# Antibody substitutions against a heme-binding protein

The target was a heme-binding protein from unclassified Deltaproteobacteria, possibly one domain of it: MVMKLDDARKIIDAGLAKAKEIGVNISIVVVNEEAHVISLSRMDGAGFLTPDIALGKAGAAAAFKRSSAEIQTAAENRQTFFSGISILAHGRFLAGMGGLPILKDKQILGAVGVSGAKPEQDQEIAQVGINAL

Starting Fv (heavy chain H: and light chain L:, each numbered sequentially; target residues take no prefix): VH: EVQLQESGPSLVKPSQTLSLTCSVTGDSLKVVISSWIRKFPGNKLEYMGYILSKGFIFYHPSLKSRISITRDTSKNQYYLQLNSVTTEDTATYYCASNSGVVWGAGTTVTVSS VL: DIVLTQSPATLSVTPGDSVSLSCRASQSVDFLLHWYQQKSHESPRLLIKYTKKLLSGIPSRFSGSGSGTDFTLSINSVETEDFGMYFCQQSFTRVLTFGGGTKLEIK

The two are predicted to dock like this:
């Protein structure tokens, strides 16, 4: 089973609707299980690094099959190592709230990443996106 | 800066359709995820459903056969229809933003013969 | 569906008391647990979002804590304006649910 474009678009559309309701401008990305982009949307007014940060969060969630927030304590304790991982992953790895794995029957299909708002808002937007699948 | 107001009948007979309107005033250009919530006698709240800006609609599973949520963006209105009502549908009905920040004043609907 | 169980159902206090209201979820809702107040003849009012983030204009005597399945709303030194119903609500799943509520009343 693989993440399909139409499912990625449902996730993104739901996340964008939530971002608009909150009143924030974000980037949201869906990646496959190998952290390759399937679809990305950047809202008008979202900062220029938000697509890259969203991709990093999605990549971390895909790689660890856990939220990018769950990695943050480990990353803070091992900063040199986690910076190295991000370099080796060509920027597709970043700890912090806003990245969530997409699971079906406990199997990783991919991940969603969100950046541009407060950390809790980024993660809520990602969760609303996954719930639309 | 945005305000929500429910309108509709206060009394509906069993087996009829309950129809309510939520009117959005103020900054109506900010399209929000509109939600319908009801409060039963006894102070229980039920999240009935919500509509996303792209036409995706979610209904609570217990209501899915009887409920319809629609919108008319040209009028800045959202609509709730609940078919085949019984006395168990007596409640105060609210429209609200999905974030929970903005609520209408609520409208009390009694289902009685 | 995620069931939110609030306890106690009723809490009778004197103004000036400090209280804690419990919300327990049937499964983890992460931090996506929110608290509402509803006074008589009013619409619900969002007090706290994301477990512990107070909304603008909410007095600092309100605080939230917890994670996963166990959450607490605390009121430090209850004021007469605080009496009413308190509800928790989760937004972790697509089926949004409220707790059964706690009534805070004057002793």
């Amino acid at each position: 089973m693989v993440m399909k474009l139409d499912d990625a678009r449902k996730i993104i559309d739901a996340g964008l609707a939530k971002a608009k309701e909150i009143g924030v401008n974000i980037s949201i990305v869906v990646v496959n299980e190998e952290a390759h982009v399937i679809s990305l949307s950047r809202m008008d007014g979202a900062g220029f690094l938000t697509p890259d940060i969203a991709l990093g969060k999605a990549g971390a969630a895909a790689a660890f099959k856990r939220s990018s927030a769950e990695i943050q304590t480990a990353a803070e304790n091992r900063q040199t190592f986690f910076s190295g991982i991000s370099i080796l992953a060509h920027g597709r790895f970043l700890a912090g709230m806003g990245g969530l794995p997409i699971l079906k029957d406990k199997q990783i299909l991919g991940a969603v990443g969100v950046s541009g708002a407060k950390p809790e808002q980024d993660q809520e937007i990602a969760q609303v996106g996954i719930n639309a699948l | 800066e945005v305000q929500l107001q429910e309108s509709g009948p206060s009394l509906v007979k069993p087996s009829q359709t309950l129809s309510l309107t939520c009117s959005v005033t103020g900054d109506s250009l900010k399209v929000v995820i509109s939600s319908w919530i009801r409060k039963f006698p006894g102070n229980k709240l039920e999240y009935m459903g919500y509509i996303l800006s792209k036409g995706f609609i979610f209904y609570h599973p217990s209501l899915k056969s009887r409920i319809s949520i629609t919108r008319d963006t040209s009028k800045n209105q959202y609509y709730l229809q609940l078919n085949s009502v019984t006395t168990e549908d007596t409640a105060t009905y609210y429209c609200a933003s999905n974030s929970g920040v903005v609520w209408g004043a609520g409208t009390t609907v009694t289902v009685s013969s | 569906d995620i069931v939110l169980t609030q306890s106690p159902a009723t809490l009778s206090v004197t103004p000036g008391d400090s209280v804690s209201l419990s919300c327990r979820a049937s499964q983890s809702v992460d931090f996506l647990l929110h608290w509402y107040q509803q006074k008589s003849h009013e619409s619900p009012r969002l007090l706290i979002k994301y477990t512990k983030k107070l909304l603008s204009g909410i007095p600092s005597r309100f605080s939230g804590s917890g994670s996963g399945t166990d959450f607490t709303l605390s009121i430090n030194s209850v004021e007469t304006e605080d009496f009413g119903m308190y509800f928790c609500q989760q937004s972790f799943t697509r089926v949004l649910t409220f707790g059964g509520g706690t009534k805070l009343e004057i002793k």

All structures and effects on binding described here were predicted by computation, not measured.

1. The first step put isoleucine in place of H:Leu52, aspartate in place of H:Ser53, alanine in place of H:Ser97 and arginine in place of L:Phe92. Predicted binding was much weaker, and the starting design remained the baseline. H:Leu52 had rested on Ala14 and L:Phe92 on Gln127. Arginine may have replaced that flat ring poorly, but the variant had no reliable pose to inspect.

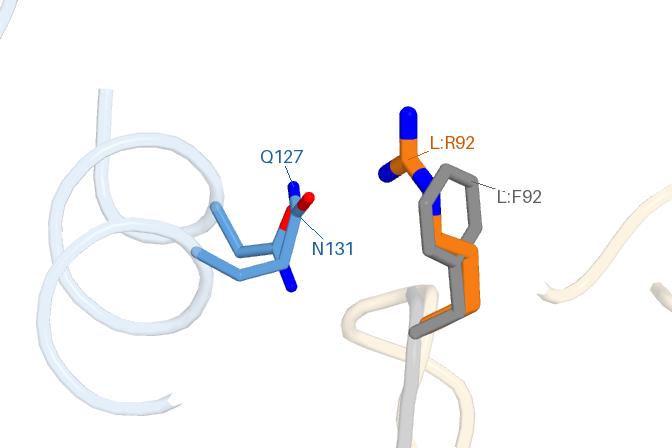
Arginine in place of L:Phe92 near Gln127 and Asn131, overlaid on the baseline pose, with the old side chain gray, the new orange and target residues blue. Each close-up shows one of several predicted models, with close polar atoms joined by dashes; some don't hold up in repeat predictions, and the text doesn't count them.

2. With serine in place of H:Leu29, arginine in place of H:Ser97, tyrosine in place of H:Asn98 and tyrosine in place of L:Phe31, computed binding went down sharply. In CDR-H3, H:Asn98 had hydrogen-bonded to Lys18 and, through backbone, to Glu21. Two larger neighbours might have crowded this loop, although the new arrangement was uncertain.

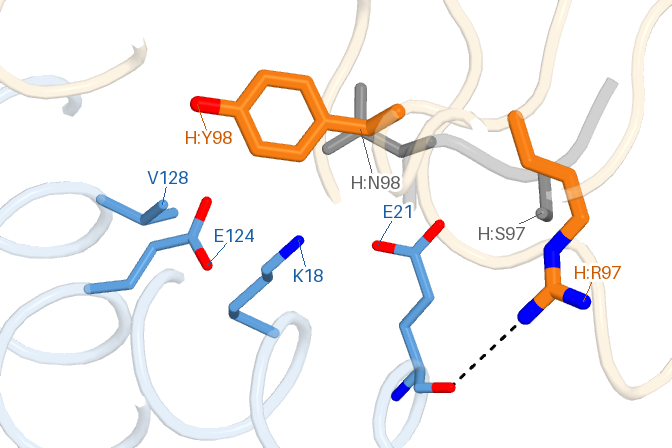
Tyrosine in place of H:Asn98 and arginine in place of H:Ser97, with Lys18, Glu21, Glu124 and Val128.

3. Glycine went in place of both H:Ser99 and L:Phe92, lysine in place of L:Leu32 and asparagine in place of L:Tyr50. Predicted binding was far weaker, with no dependable pose. L:Tyr50, in CDR-L2, had lain against Glu120, Gln121 and Glu124 while hydrogen-bonding to Glu124. Asparagine can form hydrogen bonds but probably could not cover that much helix.

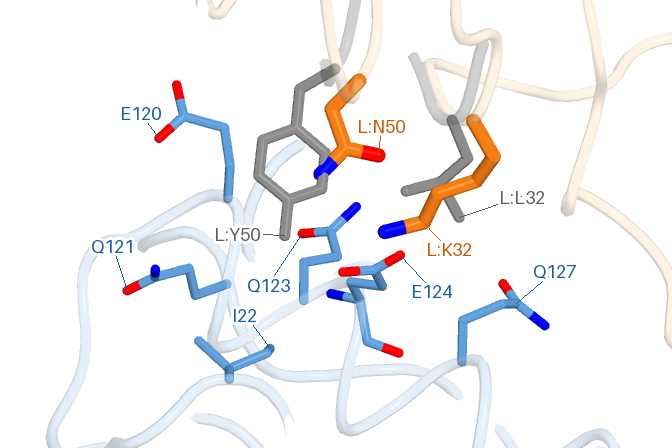
Asparagine in place of L:Tyr50 and lysine in place of L:Leu32, overlaid on the baseline pose near Glu120, Glu124 and Gln127.

4. Next came aspartate in place of H:Val31, valine in place of H:Leu52, lysine in place of H:Asn98 and serine in place of L:Tyr50. Computed binding went down steeply. The complex could not be placed confidently, but lysine would have brought like charge toward Lys18, and serine kept a hydroxyl without tyrosine's reach or packing surface.

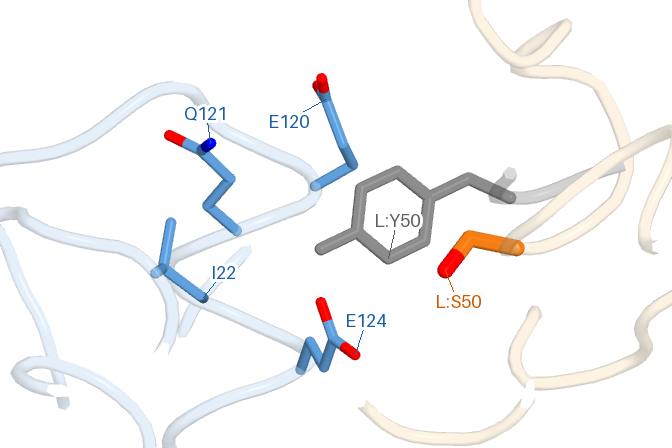
Serine in place of L:Tyr50, with Ile22, Glu120, Gln121 and Glu124.

5. This step placed glutamate in place of L:Asp30, glycine in place of both L:Phe31 and L:Tyr50, and asparagine in place of L:Arg94. Predicted binding was again much weaker. L:Asp30 had hydrogen-bonded to Gln123, and L:Phe31 had covered Met97, Glu120 and Gln123. No firm pose emerged; removing two rings plausibly took away much of the light chain's footing.

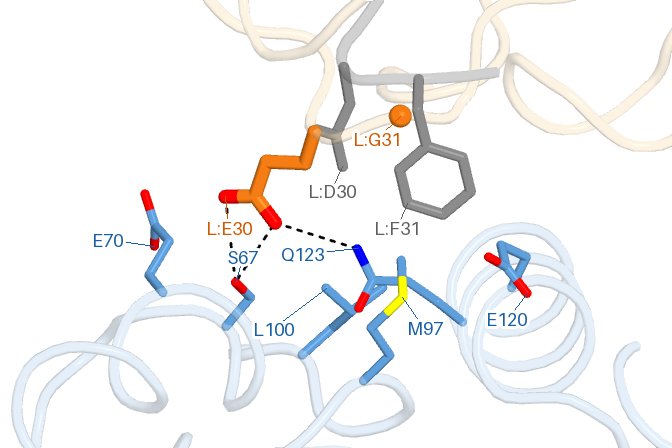
Glutamate in place of L:Asp30 and glycine in place of L:Phe31, near Met97, Glu120 and Gln123.

6. Isoleucine in place of H:Val31, threonine in place of H:Ser97, aspartate in place of H:Ser99 and tyrosine in place of L:Phe92 sent computed binding down a long way. H:Ser99 had made a backbone hydrogen bond with Glu21, so aspartate may have set two acids side by side. Without a trustworthy pose, that remained conjecture.

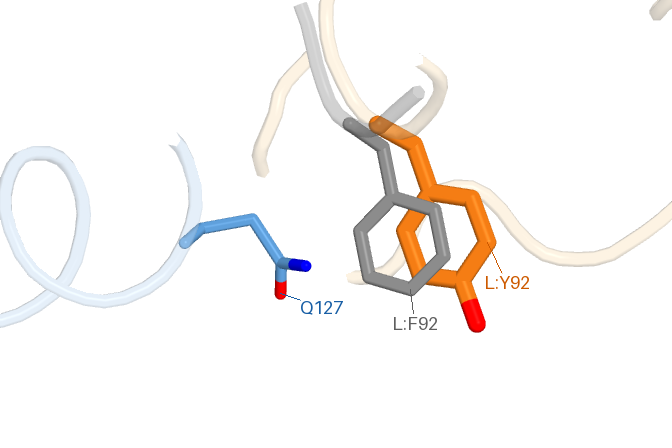
Tyrosine in place of L:Phe92 beside Gln127, overlaid on the baseline pose.

7. The substitutions were isoleucine in place of H:Val32, lysine in place of H:Leu52, arginine in place of H:Asn98 and alanine in place of L:Lys53. Predicted binding was far weaker and the pose unresolved. Alanine could not keep L:Lys53's salt bridge to Glu120, and the new positive charges would have faced nonpolar Ala14 and positive Lys18.

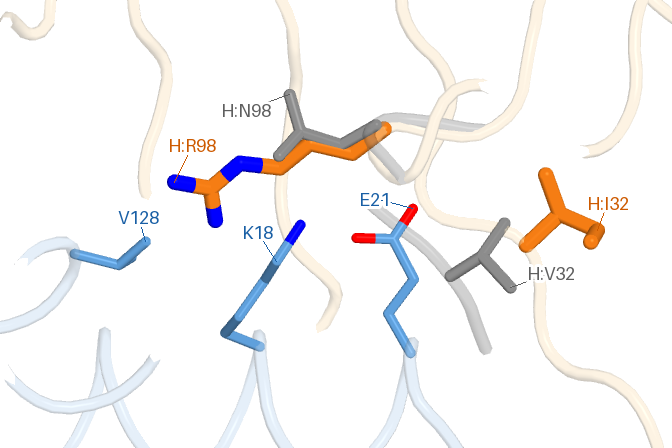
Isoleucine in place of H:Val32 and arginine in place of H:Asn98, overlaid on the baseline pose near Lys18, Glu21 and Val128.

8. With asparagine in place of H:Lys54, valine in place of H:Phe56, serine in place of H:Asn98 and arginine in place of L:Leu32, computed binding went down heavily. H:Phe56 had leaned on Lys10, and L:Leu32 on Glu124 and Gln127. Arginine could pair with a glutamate but was perhaps too long here; the pose was too doubtful to tell.

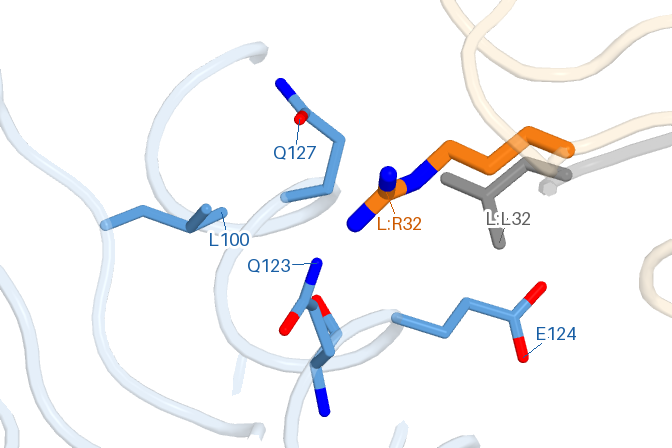
Arginine in place of L:Leu32, overlaid on the baseline pose near Gln123, Glu124 and Gln127.

9. Valine went in place of H:Leu29, glutamate in place of H:Lys54, arginine in place of H:Gly55 and lysine in place of L:Arg94. Predicted binding was stronger, and this became the baseline. In CDR-H2, position 54 left Asp13, H:Arg55 formed a salt bridge with it, and H:Phe56 gained Ala14. These gains may have outweighed the lost packing of H:Ile33 and H:Leu52, and the loss of L:Arg94's hydrogen bonds to the Asn131 and Leu133 backbone.

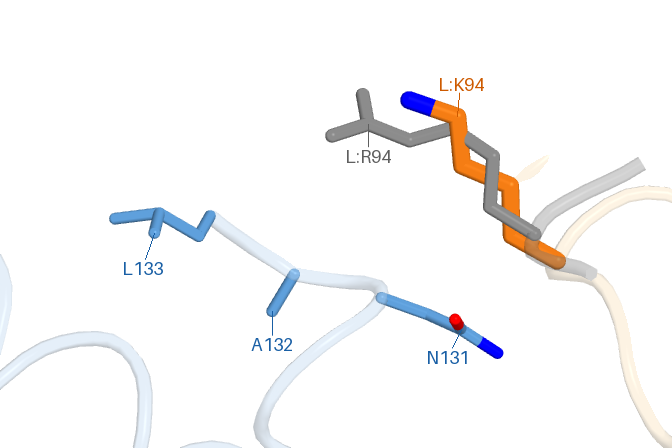
Lysine in place of L:Arg94, with Asn131, Ala132 and Leu133.

10. Leucine in place of H:Phe56, isoleucine in place of L:Leu32, glutamine in place of L:Lys53 and glycine in place of L:Ser91 brought computed binding down. H:Leu56 no longer reached Lys10, and L:Gly91 lost the hydrogen bond to Glu124, while L:Ile32 kept its partners. The Glu120 salt bridge became a neutral hydrogen bond, possibly a poorer match for this acidic helix.

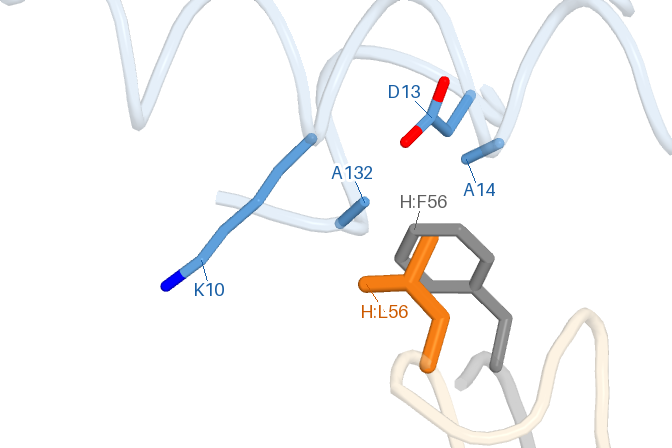
Leucine in place of H:Phe56, with Lys10, Asp13, Ala14 and Ala132.

11. This step introduced glutamine in place of both H:Arg55 and H:Asn98, aspartate in place of H:Ser97 and tryptophan in place of L:Phe31. Predicted binding was much weaker, with no credible pose. Glutamine could not sustain the Asp13 salt bridge, aspartate would have sat near Glu21, and tryptophan may have been too bulky beside Met97.

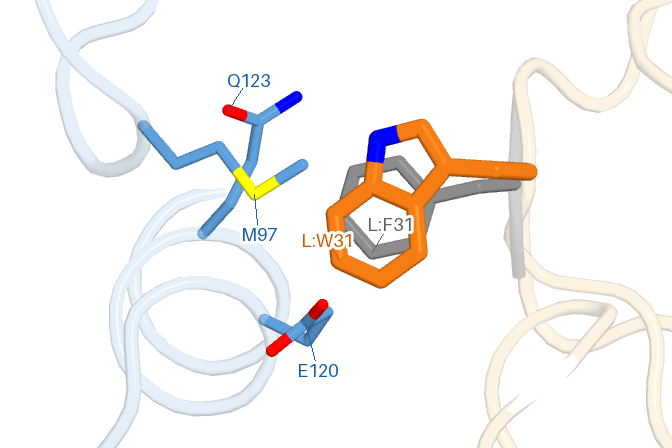
Tryptophan in place of L:Phe31, overlaid on the baseline pose near Met97, Glu120 and Gln123.

12. With alanine in place of H:Ser34, arginine in place of H:Ser97, aspartate in place of H:Asn98 and glycine in place of L:Asp30, computed binding went down sharply. Hydrogen bonds from H:34 to Glu21, H:98 to Lys18 and L:30 to Gln123 disappeared. Neither new charge made a salt bridge, and H:Ser99's new bond to Lys18 apparently did not compensate.

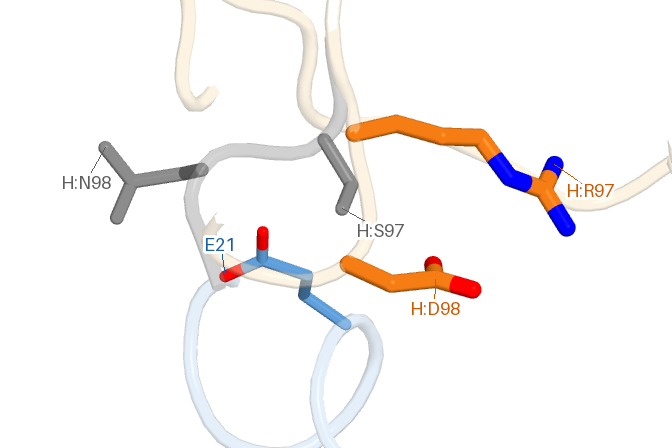
Aspartate in place of H:Asn98 and arginine in place of H:Ser97 near Glu21, with the old binder overlaid on the new pose.

13. Glutamine went in place of H:Ser34, alanine in place of H:Phe56, tyrosine in place of H:Asn98 and aspartate in place of L:Ser91. Predicted binding was about the same, so the baseline stood. H:Gln34 lost Glu21, H:Ala56 only grazed Ala132, and L:Asp91 faced the like charge of Glu124. New packing may have offset this: H:Tyr98 lay on Lys18 and Val128, keeping its backbone bond to Glu21, and CDR-H1 gained Ala17 and Lys20.

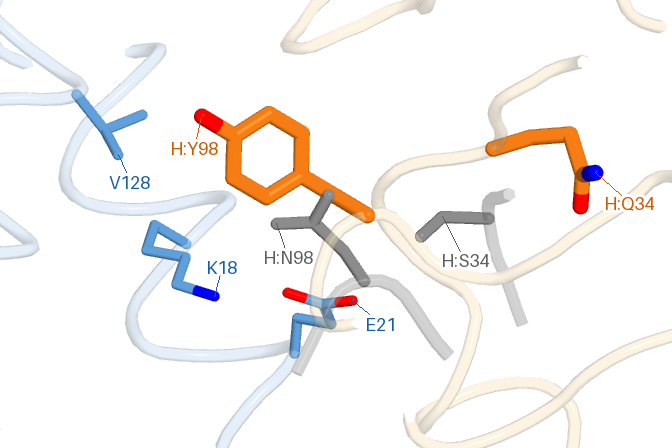
Tyrosine in place of H:Asn98 and glutamine in place of H:Ser34, with Lys18, Glu21 and Val128.

14. Arginine in place of H:Val32, tyrosine in place of both H:Asn98 and L:Thr93, and asparagine in place of L:Tyr50 made predicted binding far weaker. The pose was unreliable. Since H:Tyr98 had just been tolerated, likelier causes were the lost L:Tyr50 ring or an arginine where valine had packed against Glu21.

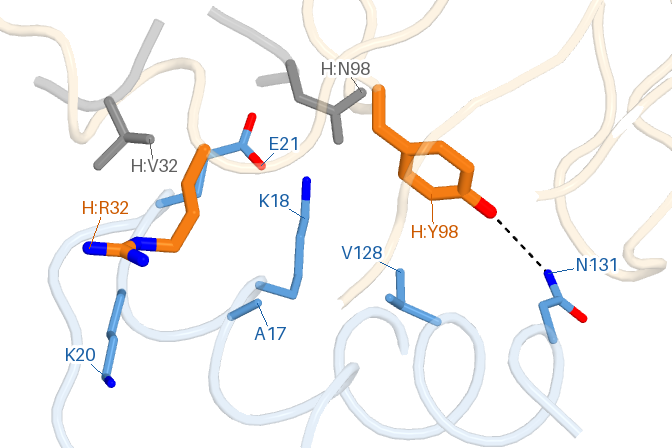
Tyrosine in place of H:Asn98 and arginine in place of H:Val32, near Lys18, Lys20, Glu21 and Val128.

15. Isoleucine went in place of both H:Val32 and H:Phe56, threonine in place of H:Ser53 and serine in place of L:Thr93. Computed binding went up, giving a new baseline. The longer H:Ile32 reached Lys20 as well as Glu21, while H:Ile56 gave up Asp13 but held Lys10, Ala14 and Ala132. H:Leu52 regained Ala14, H:Phe58 met Ala132, and L:Lys49 paired with Glu124. Closer packing seemed a reasonable explanation, though no substitution was tested alone.

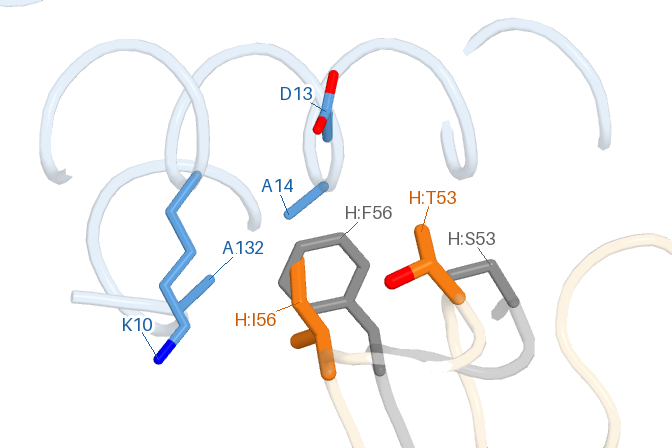
Isoleucine in place of H:Phe56 and threonine in place of H:Ser53, with Lys10, Asp13, Ala14 and Ala132.

16. With methionine in place of H:Phe58, leucine in place of L:Phe31, valine in place of L:Tyr50 and serine in place of L:Phe92, predicted binding was much weaker. H:Met58 still packed on Ala132, but L:Leu31 only brushed Ala69 and Met97, L:Val50 kept just Glu120, and L:Ser92 traded packing on Gln127 for a backbone bond. L:Leu32 and L:Ser91 also lost Glu124, suggesting that the rings had seated the light chain.

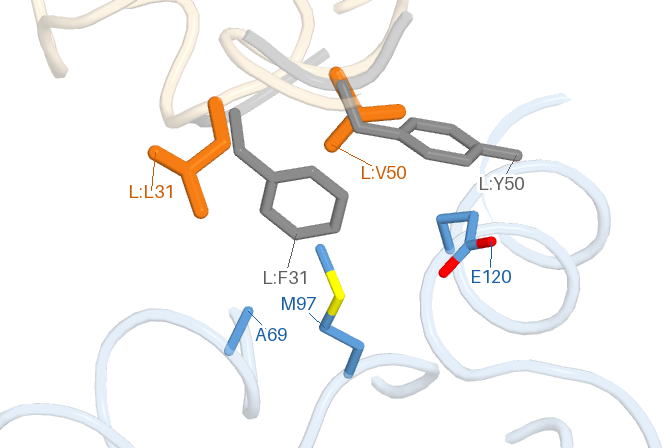
Valine in place of L:Tyr50 and leucine in place of L:Phe31 near Ala69, Met97 and Glu120, with the old binder overlaid on the new pose.

17. Threonine in place of H:Lys30, leucine in place of H:Asn98, glycine in place of L:Ser91 and tyrosine in place of L:Phe92 left computed binding essentially unchanged, and the baseline stayed. H:Leu98 exchanged its hydrogen bonds for packing on Glu21, to which H:Ser99 gained a bond. L:Gly91 lost Glu124, while L:Tyr92 reproduced phenylalanine's contacts and H:30 remained outside the interface.

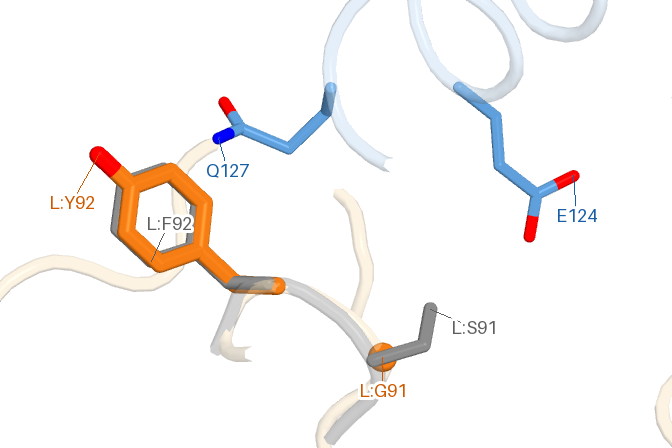
Tyrosine in place of L:Phe92 and glycine in place of L:Ser91, with Glu124 and Gln127.

The best design came from step 15 and carried forward the substitutions of step 9. Its interface was confidently modelled, and its predicted binding was stronger than at the start.

Final sequence: VH: EVQLQESGPSLVKPSQTLSLTCSVTGDSVKVIISSWIRKFPGNKLEYMGYILTERIIFYHPSLKSRISITRDTSKNQYYLQLNSVTTEDTATYYCASNSGVVWGAGTTVTVSS VL: DIVLTQSPATLSVTPGDSVSLSCRASQSVDFLLHWYQQKSHESPRLLIKYTKKLLSGIPSRFSGSGSGTDFTLSINSVETEDFGMYFCQQSFSKVLTFGGGTKLEIK

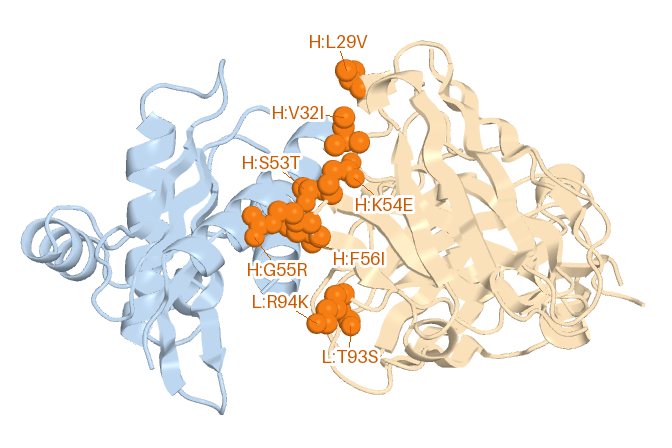
The final complex, with the target pale blue, the binder pale orange and side chains that differ from the start as orange spheres.

Along the target's Glu120–Asn131 helix, the predictions favored phenylalanine at L:31, tyrosine at L:50, either ring at L:92 and an aliphatic residue at L:32. Around these, L:Lys49 and L:Lys53 paired with Glu124 and Glu120, and L:Asp30 bonded to Gln123. Along Lys10–Glu21, they favored aliphatic side chains at H:32, H:33, H:52 and H:56, with H:98 and H:99 hydrogen-bonding to Glu21 through backbone. H:98 tolerated asparagine, tyrosine or leucine. H:Arg55 was retained, but its Asp13 salt bridge was not among the final contacts.

The predictions argued against replacing L:Phe31, L:Tyr50 or H:Ser97, and against charges at H:98 or L:32. Every variant with such a change had much weaker computed binding, although each carried other substitutions that could have shared the cost.